Target, an ester cyclase from the Terrabacteria group (possibly one domain of the protein): MAEKENKIIARRFNEEVWDKGDEAALEELFAEDVVDHGAIPGQPSGREGHKYQLTLFRNAFPDLHVTTEDIFSEGDKVVSRWTARGTHQGELMGIAPTGNGVTIKGIDVLRIVEGRIVERWAQSNDLEMMQQLGVVPSPE

Starting design, a 74-residue minibinder: MLKLKIQMVFSDGMVLVTFETDDILFIELTEDGEMQGYFNKEKVAEIPVDEDMSPEEKKELAEELAEEIIESLQ

Predicted starting complex, target first:
């Protein structure tokens, strides 16, 4: 029961919050004092910090589209594997818009208590993203 | 004169420096134990790294290499 509900929360996190930019869903799903181990430089703490991250990425990629590839749940944790696609049309952490399309892949781990995300871990293919943006060397 | 915009240091020891001119300095540690610096995707530095260095020492070395490259480009 709880594990099924936790998978629904993780899917909404990917597909409502990140794919659609739904900030109301973000406020519904996140605890106010969530701990985000995937925070980016300059990100405020808590739920407000995740809004900052969402806004930064959706400004950089206005056409951002996120697909859930896998979801696994055990106890109070849920793991999702996701793919994000977008066109780099706004400044991203000091990188001027390149106009390049990117495919970014990652894994999130969410700890969920009483139906709210209280802790997040995240990993994504940052080097591959920078290579796709054309700002660092690519393997040949 | 290059004016720094943002410097990002990653947990794996990569360093990305962006400048107000939109130039990019990138430093990475290769699997072969070399720290390589690139300015606008052109390799401009390469130094060997001791396998026994801690992750913190490697980050410090990368930051030092970034400073040296920036000075050389002035």
């Amino acid at each position: 029961m709880a594990e099924k509900e936790n998978k629904i929360i993780a899917r909404r996190f990917n597909e409502e919050v990140w794919d659609k930019g739904d900030e109301a869903a973000l406020e519904e799903l996140f605890a106010e004092d969530v701990v985000d181990h995937g925070a980016i430089p300059g990100q405020p703490s808590g739920r407000e910090g995740h809004k900052y991250q969402l806004t930064l990425f959706r400004n950089a990629f206005p056409d951002l589209h996120v697909t859930t590839e896998d979801i696994f749940s055990e106890g109070d944790k849920v793991v999702s594997r996701w793919t994000a696609r977008g066109t780099h049309q706004g400044e991203l952490m000091g990188i001027a818009p390149t106009g390049n399309g990117v495919t970014i892949k990652g894994i999130d781990v969410l700890r969920i208590v009483e139906g709210r995300i209280v802790e997040r871990w995240a990993q994504s293919n940052d080097l591959e993203m920078m290579q796709q943006l054309g700002v660092v060397p690519s393997p040949e | 004169m290059l004016k720094l915009k943002i410097q990002m240091v990653f947990s794996d020891g990569m360093v990305l420096v962006t400048f107000e001119t939109d130039d990019i300095l990138f430093i990475e540690l290769t699997e072969d134990g070399e720290m390589q610096g690139y300015f606008n995707k052109e390799k401009v530095a390469e130094i060997p790294v001791d396998e026994d260095m801690s992750p913190e020492e490697k980050k410090e070395l990368a930051e030092e290499l970034a400073e040296e490259i920036i000075e050389s480009l002035q």

The site is a largely nonpolar patch of the target, formed by loop residues P41, M93 to I95 and G134 to P137, together with L127 and M130 in helices. The binder meets it with the face of a β-sheet: K5, I6, M8 and F10 on strand 1, M14, L16 and T18 on strand 2, I24 and F26 on strand 3, and Y38 on strand 4, with K41 in a loop. Every structure and binding effect described here is a computational prediction, and none has been measured.

## Candidate 1

L16F/E28K comes out far behind the starting design in the prediction. Binder L16 lies against target I95 and M130, while binder E28 only grazes target L127. The variant has no reliable placement on the target, so neither the added bulk nor the reversed charge can be singled out.

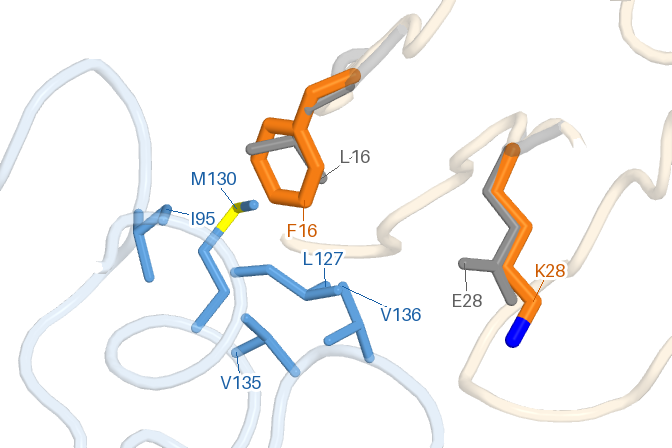
L16F/E28K laid onto the earlier pose near target I95, L127 and M130, with old side chains gray, new ones orange and target residues blue. In every panel, a dashed line is a polar contact in that particular model; the text counts only contacts that most of the models share.

## Candidate 2

With L16S, predicted affinity falls sharply. The binding mode becomes uncertain after this replacement alone. A small, polar serine probably cannot cover target I95 and M130 as leucine does.

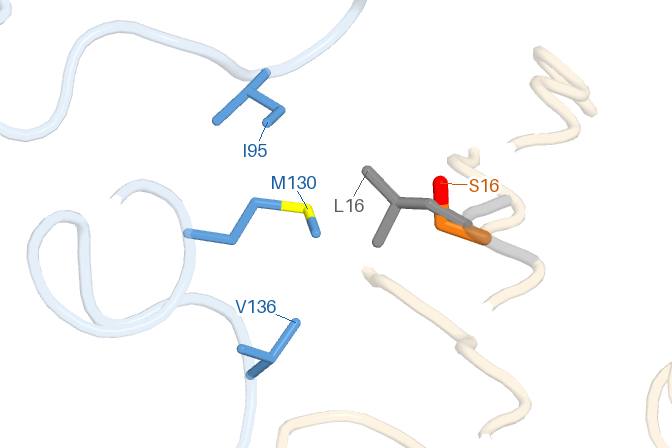
L16S laid onto the earlier pose, with target I95, M130 and V136.

## Candidate 3

I24K/E28Q is expected to be a much weaker binder. Binder I24 sits against target I95 and V135, a greasy setting that would offer a lysine's charge little compensation for lost water. That explanation is tentative, since position 28 also changes and no dependable complex emerges.

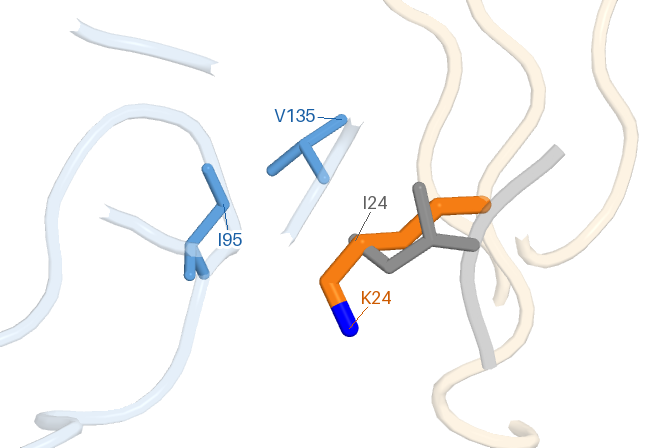
I24K with target I95 and V135.

## Candidate 4

K5E/E28A underperforms badly in silico. Binder K5 rests on target G94 and hydrogen-bonds to its backbone. A glutamate here could be repelled by target E91, but with two replacements and no trustworthy pose, the cause stays open.

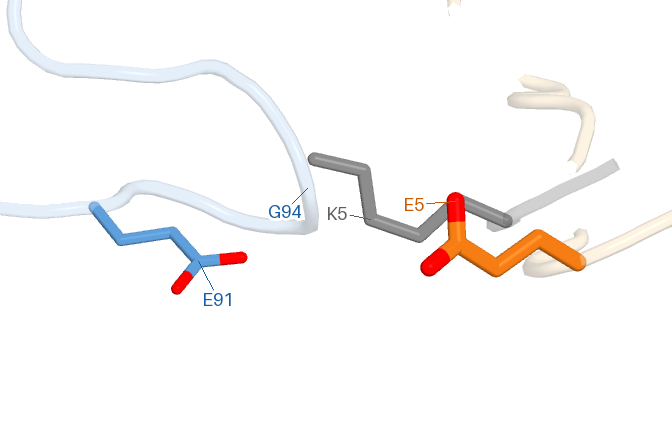
K5E with target E91 and G94.

## Candidate 5

I6F/E28Y comes out ahead in the prediction and becomes the best design so far. Binder I6 touched target M93, whereas F6 spans both M93 and P41. On strand 3, Y28 lies against target L127 and V136, where glutamate made only a glancing contact. Both rings plausibly bury more nonpolar surface, though this comparison cannot divide the credit.

The surroundings adjust too. Binder L16 trades target M130 for M93, T18 gains a hydrogen bond to the M93 backbone, and M14 reaches target D126. Binder K41 loses its contact with V135 and its hydrogen bond to G134.

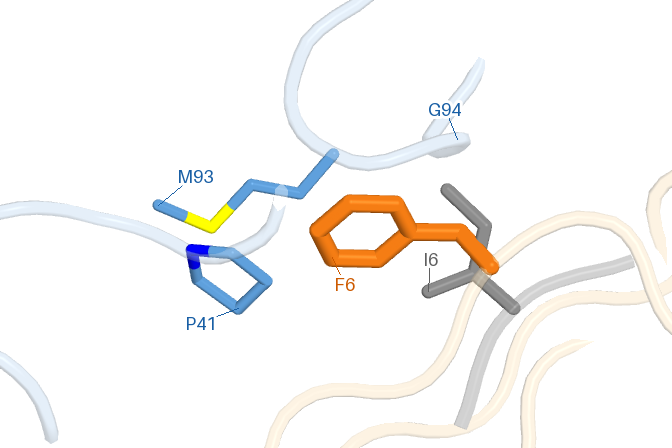
I6F with target P41, M93 and G94.

## Candidate 6

For F6A/Y28F, predicted affinity drops steeply, and the binder finds no convincing position. Alanine removes the ring that covered target P41 and M93, while phenylalanine removes only a hydroxyl beside target L127 and V136. The larger deletion is the likelier cause, but it is not isolated here.

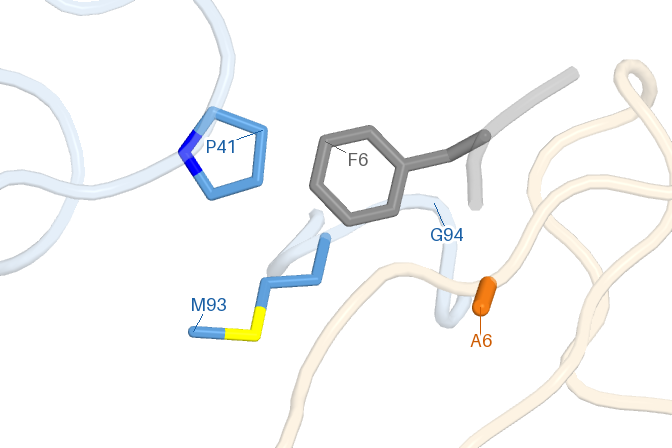
F6A laid onto the earlier pose, with target P41, M93 and G94.

## Candidate 7

F10K outperforms the best design so far in silico and joins F6 and Y28. In that design, binder F10 on strand 1 touches target D126 and M130. K10 gives up the methionine contact and forms a salt bridge with D126. An acidic side chain appears better served by an opposite charge than by a nonpolar ring.

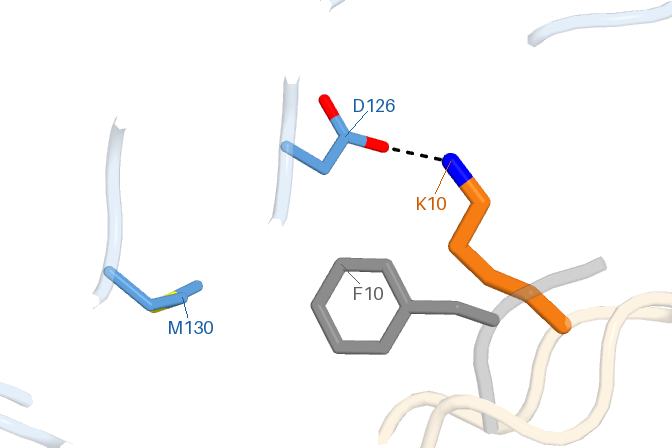
F10K with target D126 and M130.

## Candidate 8

F6I is expected to bind far more weakly. The restored isoleucine touches target M93 and G94 but misses P41, and binder L16 loses M93. As a lone replacement, it shows that F6 matters in the current design, probably because the ring reaches across both P41 and M93.

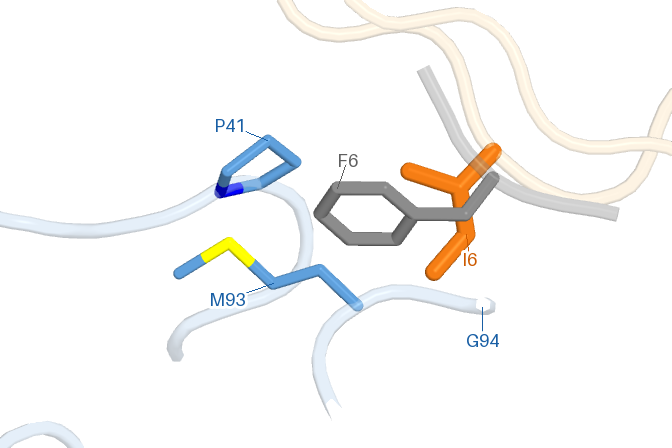
F6I with target P41, M93 and G94.

## Candidate 9

M8F/L16A falls far behind in the prediction, with no credible bound arrangement. Binder M8 shares target P41 and M93 with F6, and L16 covers target M93 and I95. A rigid ring at 8 might crowd its neighbours, and alanine at 16 might leave a hollow. Either could account for the result.

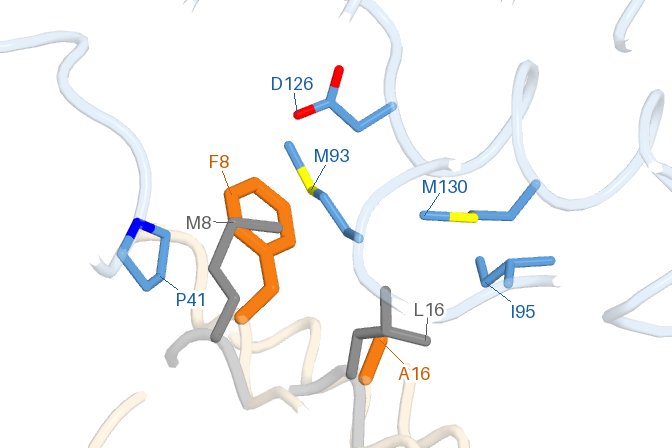
M8F/L16A with target P41, M93, I95, D126 and M130.

## Candidate 10

K5S/I24L lowers predicted affinity by a wide margin. Serine is much shorter than the lysine that reaches target G94, and leucine moves the branch point of the side chain facing target I95 and V135. The complex is too uncertain to show which contacts survive.

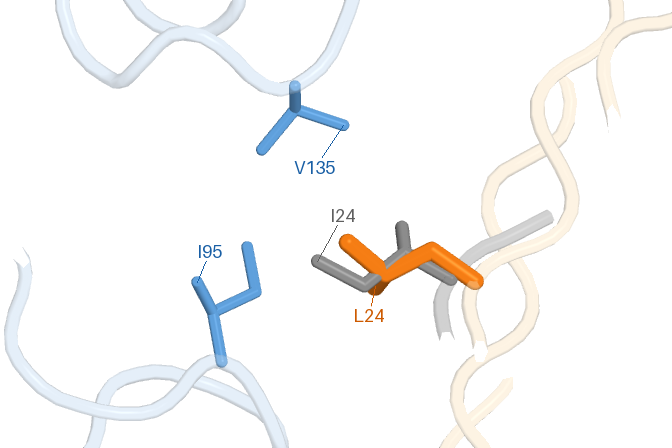
I24L with target I95 and V135.

## Candidate 11

With V15T/D22G, predicted affinity rises, and both replacements are carried forward. Binder position 15, on strand 2, has no consistent contact with the target before or after. Binder D22, on strand 3, brushes target A96, and G22 loses even that. Binder K5 also loses its hydrogen bond to the target G94 backbone. These contacts do not explain the gain, which might arise within the binder's own fold.

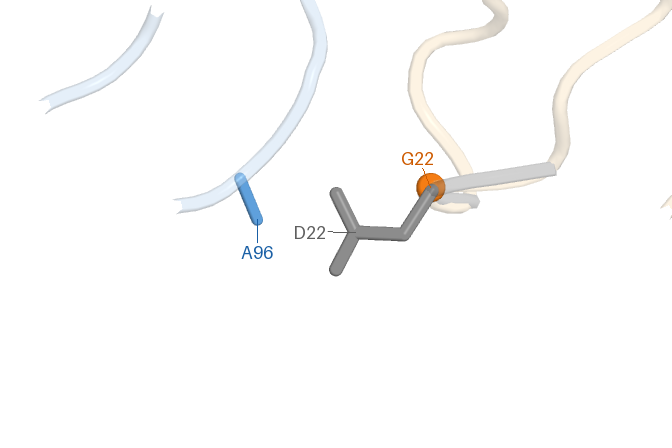
D22G with target A96.

## Candidate 12

L16V/E34Q is expected to be a considerably weaker binder. Binder V16 touches target M130 in place of M93 and I95, and T18 loses its hydrogen bond to the M93 backbone. Binder position 34 stays clear of the target with either residue. This points toward the shorter valine, which seems unable to hold that loop as leucine does.

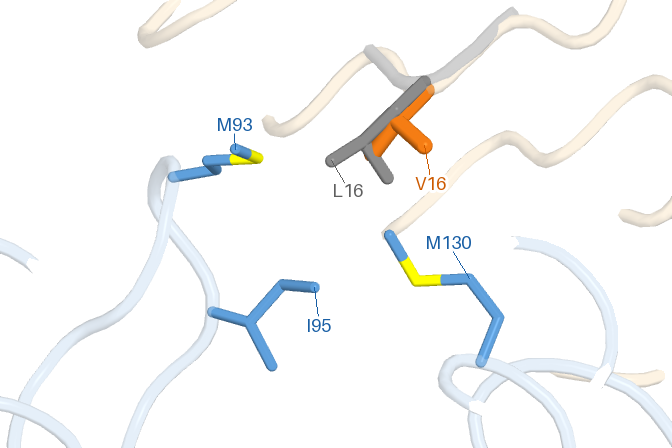
L16V with target M93, I95 and M130.

## Candidate 13

K10E/I24L trails far behind in silico. Binder E10 replaces the salt bridge to target D126 with a close approach of like charges. Binder L24 keeps target V135 but loses I95, and L16 loses M93, although Y28 picks up V136. Charge repulsion and poorer packing may both contribute.

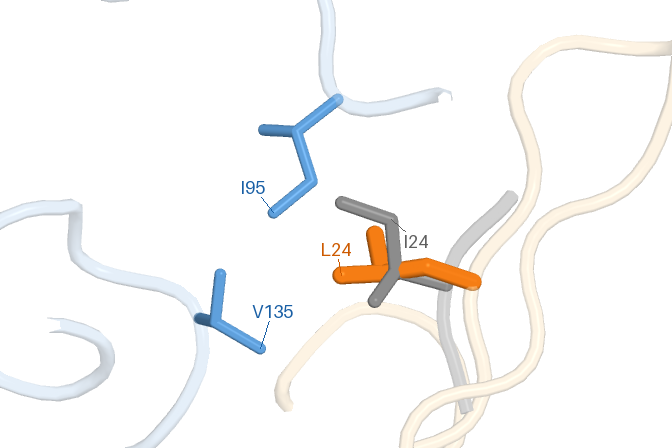
I24L with target I95 and V135.

## Candidate 14

Predicted affinity falls heavily with M8N/L16F. Binder N8 keeps target P41 but not M93, and F16 shifts from M93 and I95 to M130. Binder F26 loses target M130 and V135, and Y28 loses L127, while K41 gains V136. The spread of these changes suggests that the sheet no longer seats as well.

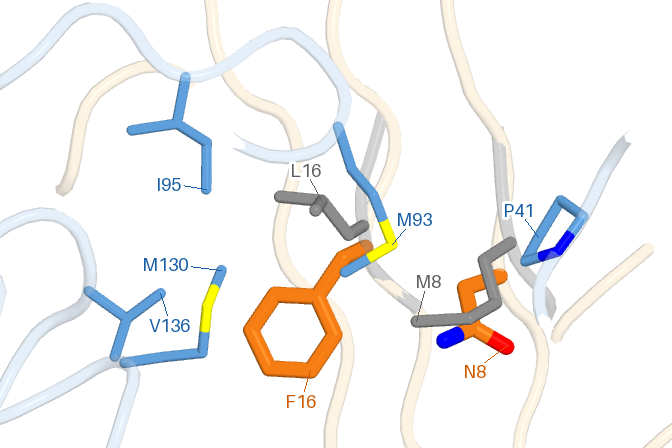
M8N/L16F with target P41, M93, I95, M130 and V136.

## Candidate 15

M8L/Y38E comes out far behind in the prediction. Binder L8, though still nonpolar, touches only target P41, and L16 also loses M93. On strand 4, E38 keeps target P137 but gives up the V136 contact that tyrosine made. Binder K41 trades packing against G134 for a backbone hydrogen bond to it. Thinner nonpolar coverage on both sides of the patch is a plausible cause.

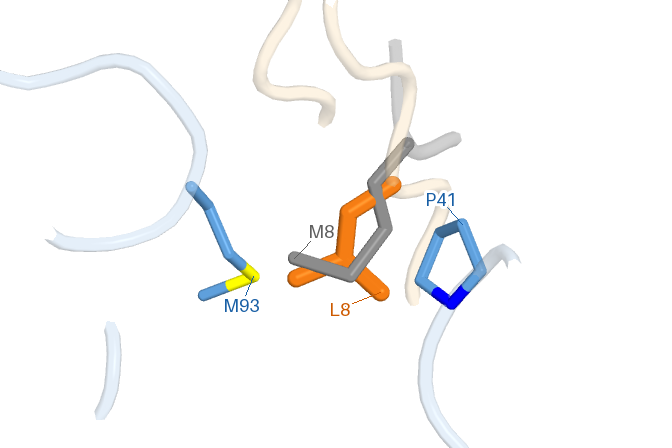
M8L with target P41 and M93.

## Candidate 16

F6V/I24Q underperforms by a large margin in silico. Like isoleucine before it, binder V6 touches target M93 and G94 without reaching P41, and L16 again loses M93. The polar Q24 only skims target I95, G134 and V135, where isoleucine sat firmly against I95 and V135. Both replacements appear to loosen the fit.

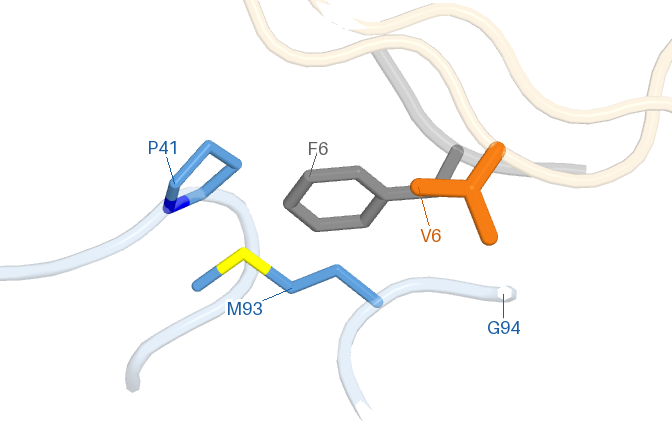
F6V with target P41, M93 and G94.

## Candidate 17

I24F/Y28R is predicted to be a far weaker binder. Binder F24 retains target V135 but loses I95, just as leucine did, which suggests that shape matters here as well as hydrophobicity. R28 still contacts target L127, though it brings a charge to that nonpolar neighbour, and binder L16 gains M130. The effects of the two replacements cannot be separated.

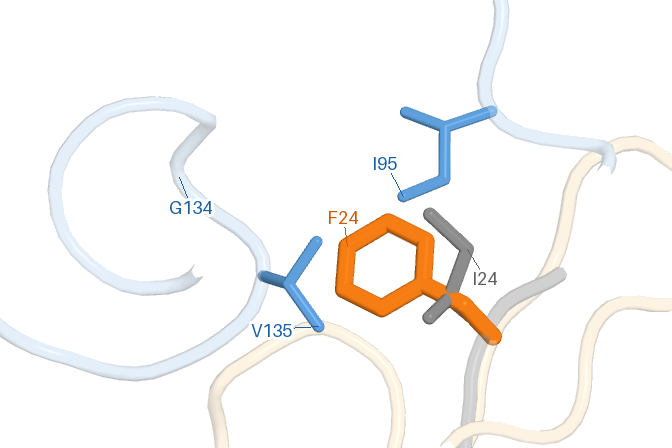
I24F with target I95, G134 and V135.

## Candidate 18

F6Y/F26E sends predicted affinity sharply down and leaves the pose unresolved. Binder F26 covers target L127, M130, V135 and V136, so glutamate would put a charge in the middle of a nonpolar cluster. Y6 adds a hydroxyl near target P41 and M93. F26E looks the more disruptive, but neither is tested alone.

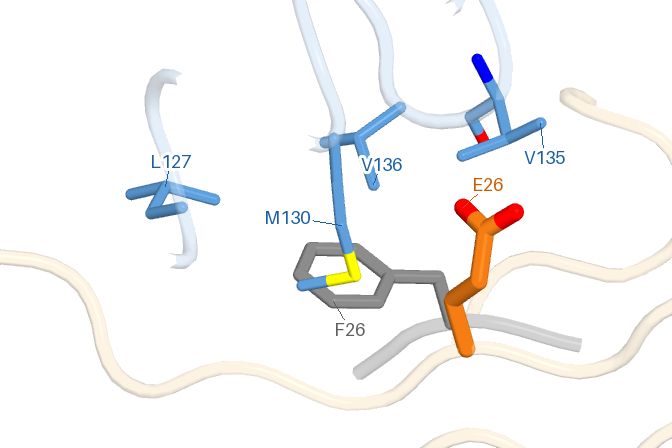
F26E with target L127, M130, V135 and V136.

## The overall best design

Candidate 11 is the best of the run, carrying I6F/F10K/V15T/D22G/E28Y. It comes out far ahead of the starting design in the prediction, and its interface is modelled with confidence.

Final sequence: MLKLKFQMVKSDGMTLVTFETGDILFIYLTEDGEMQGYFNKEKVAEIPVDEDMSPEEKKELAEELAEEIIESLQ

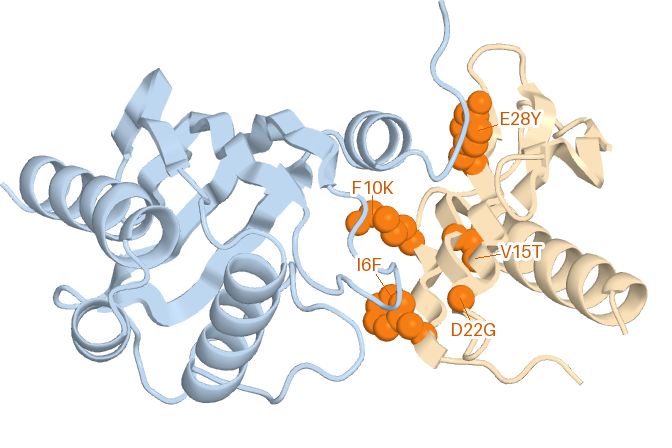
The whole final complex, with the target pale blue, the binder pale orange and side chains that differ from the start as orange spheres.

## What this target wants

The predictions favor a closely fitted nonpolar sheet face around target M93 and I95. On the binder, that means phenylalanine at 6 and methionine at 8, each spanning P41 and M93, leucine at 16 against M93 and I95, and isoleucine at 24 between I95 and V135. Binder F26, Y28 and Y38 extend aromatic cover over target L127, M130 and V135 to P137, with M14 beside D126 and L127.

Polar groups are favored where they have partners. Binder K10 pairs with target D126, K5 pairs with target E91 in the final model, and T18 hydrogen-bonds to the M93 backbone. T15 and G22 accompany a predicted gain that the interface does not explain.

The predictions disfavor shrinking position 6, placing acids at 5 or 10, and putting polar or charged side chains against the nonpolar patch. Even conservative replacements at 8, 16 and 24 appear only in candidates with much lower predicted affinity. The single replacements at 6, 10 and 16 give the clearest evidence, while the other preferences rest on paired changes or modelled contacts.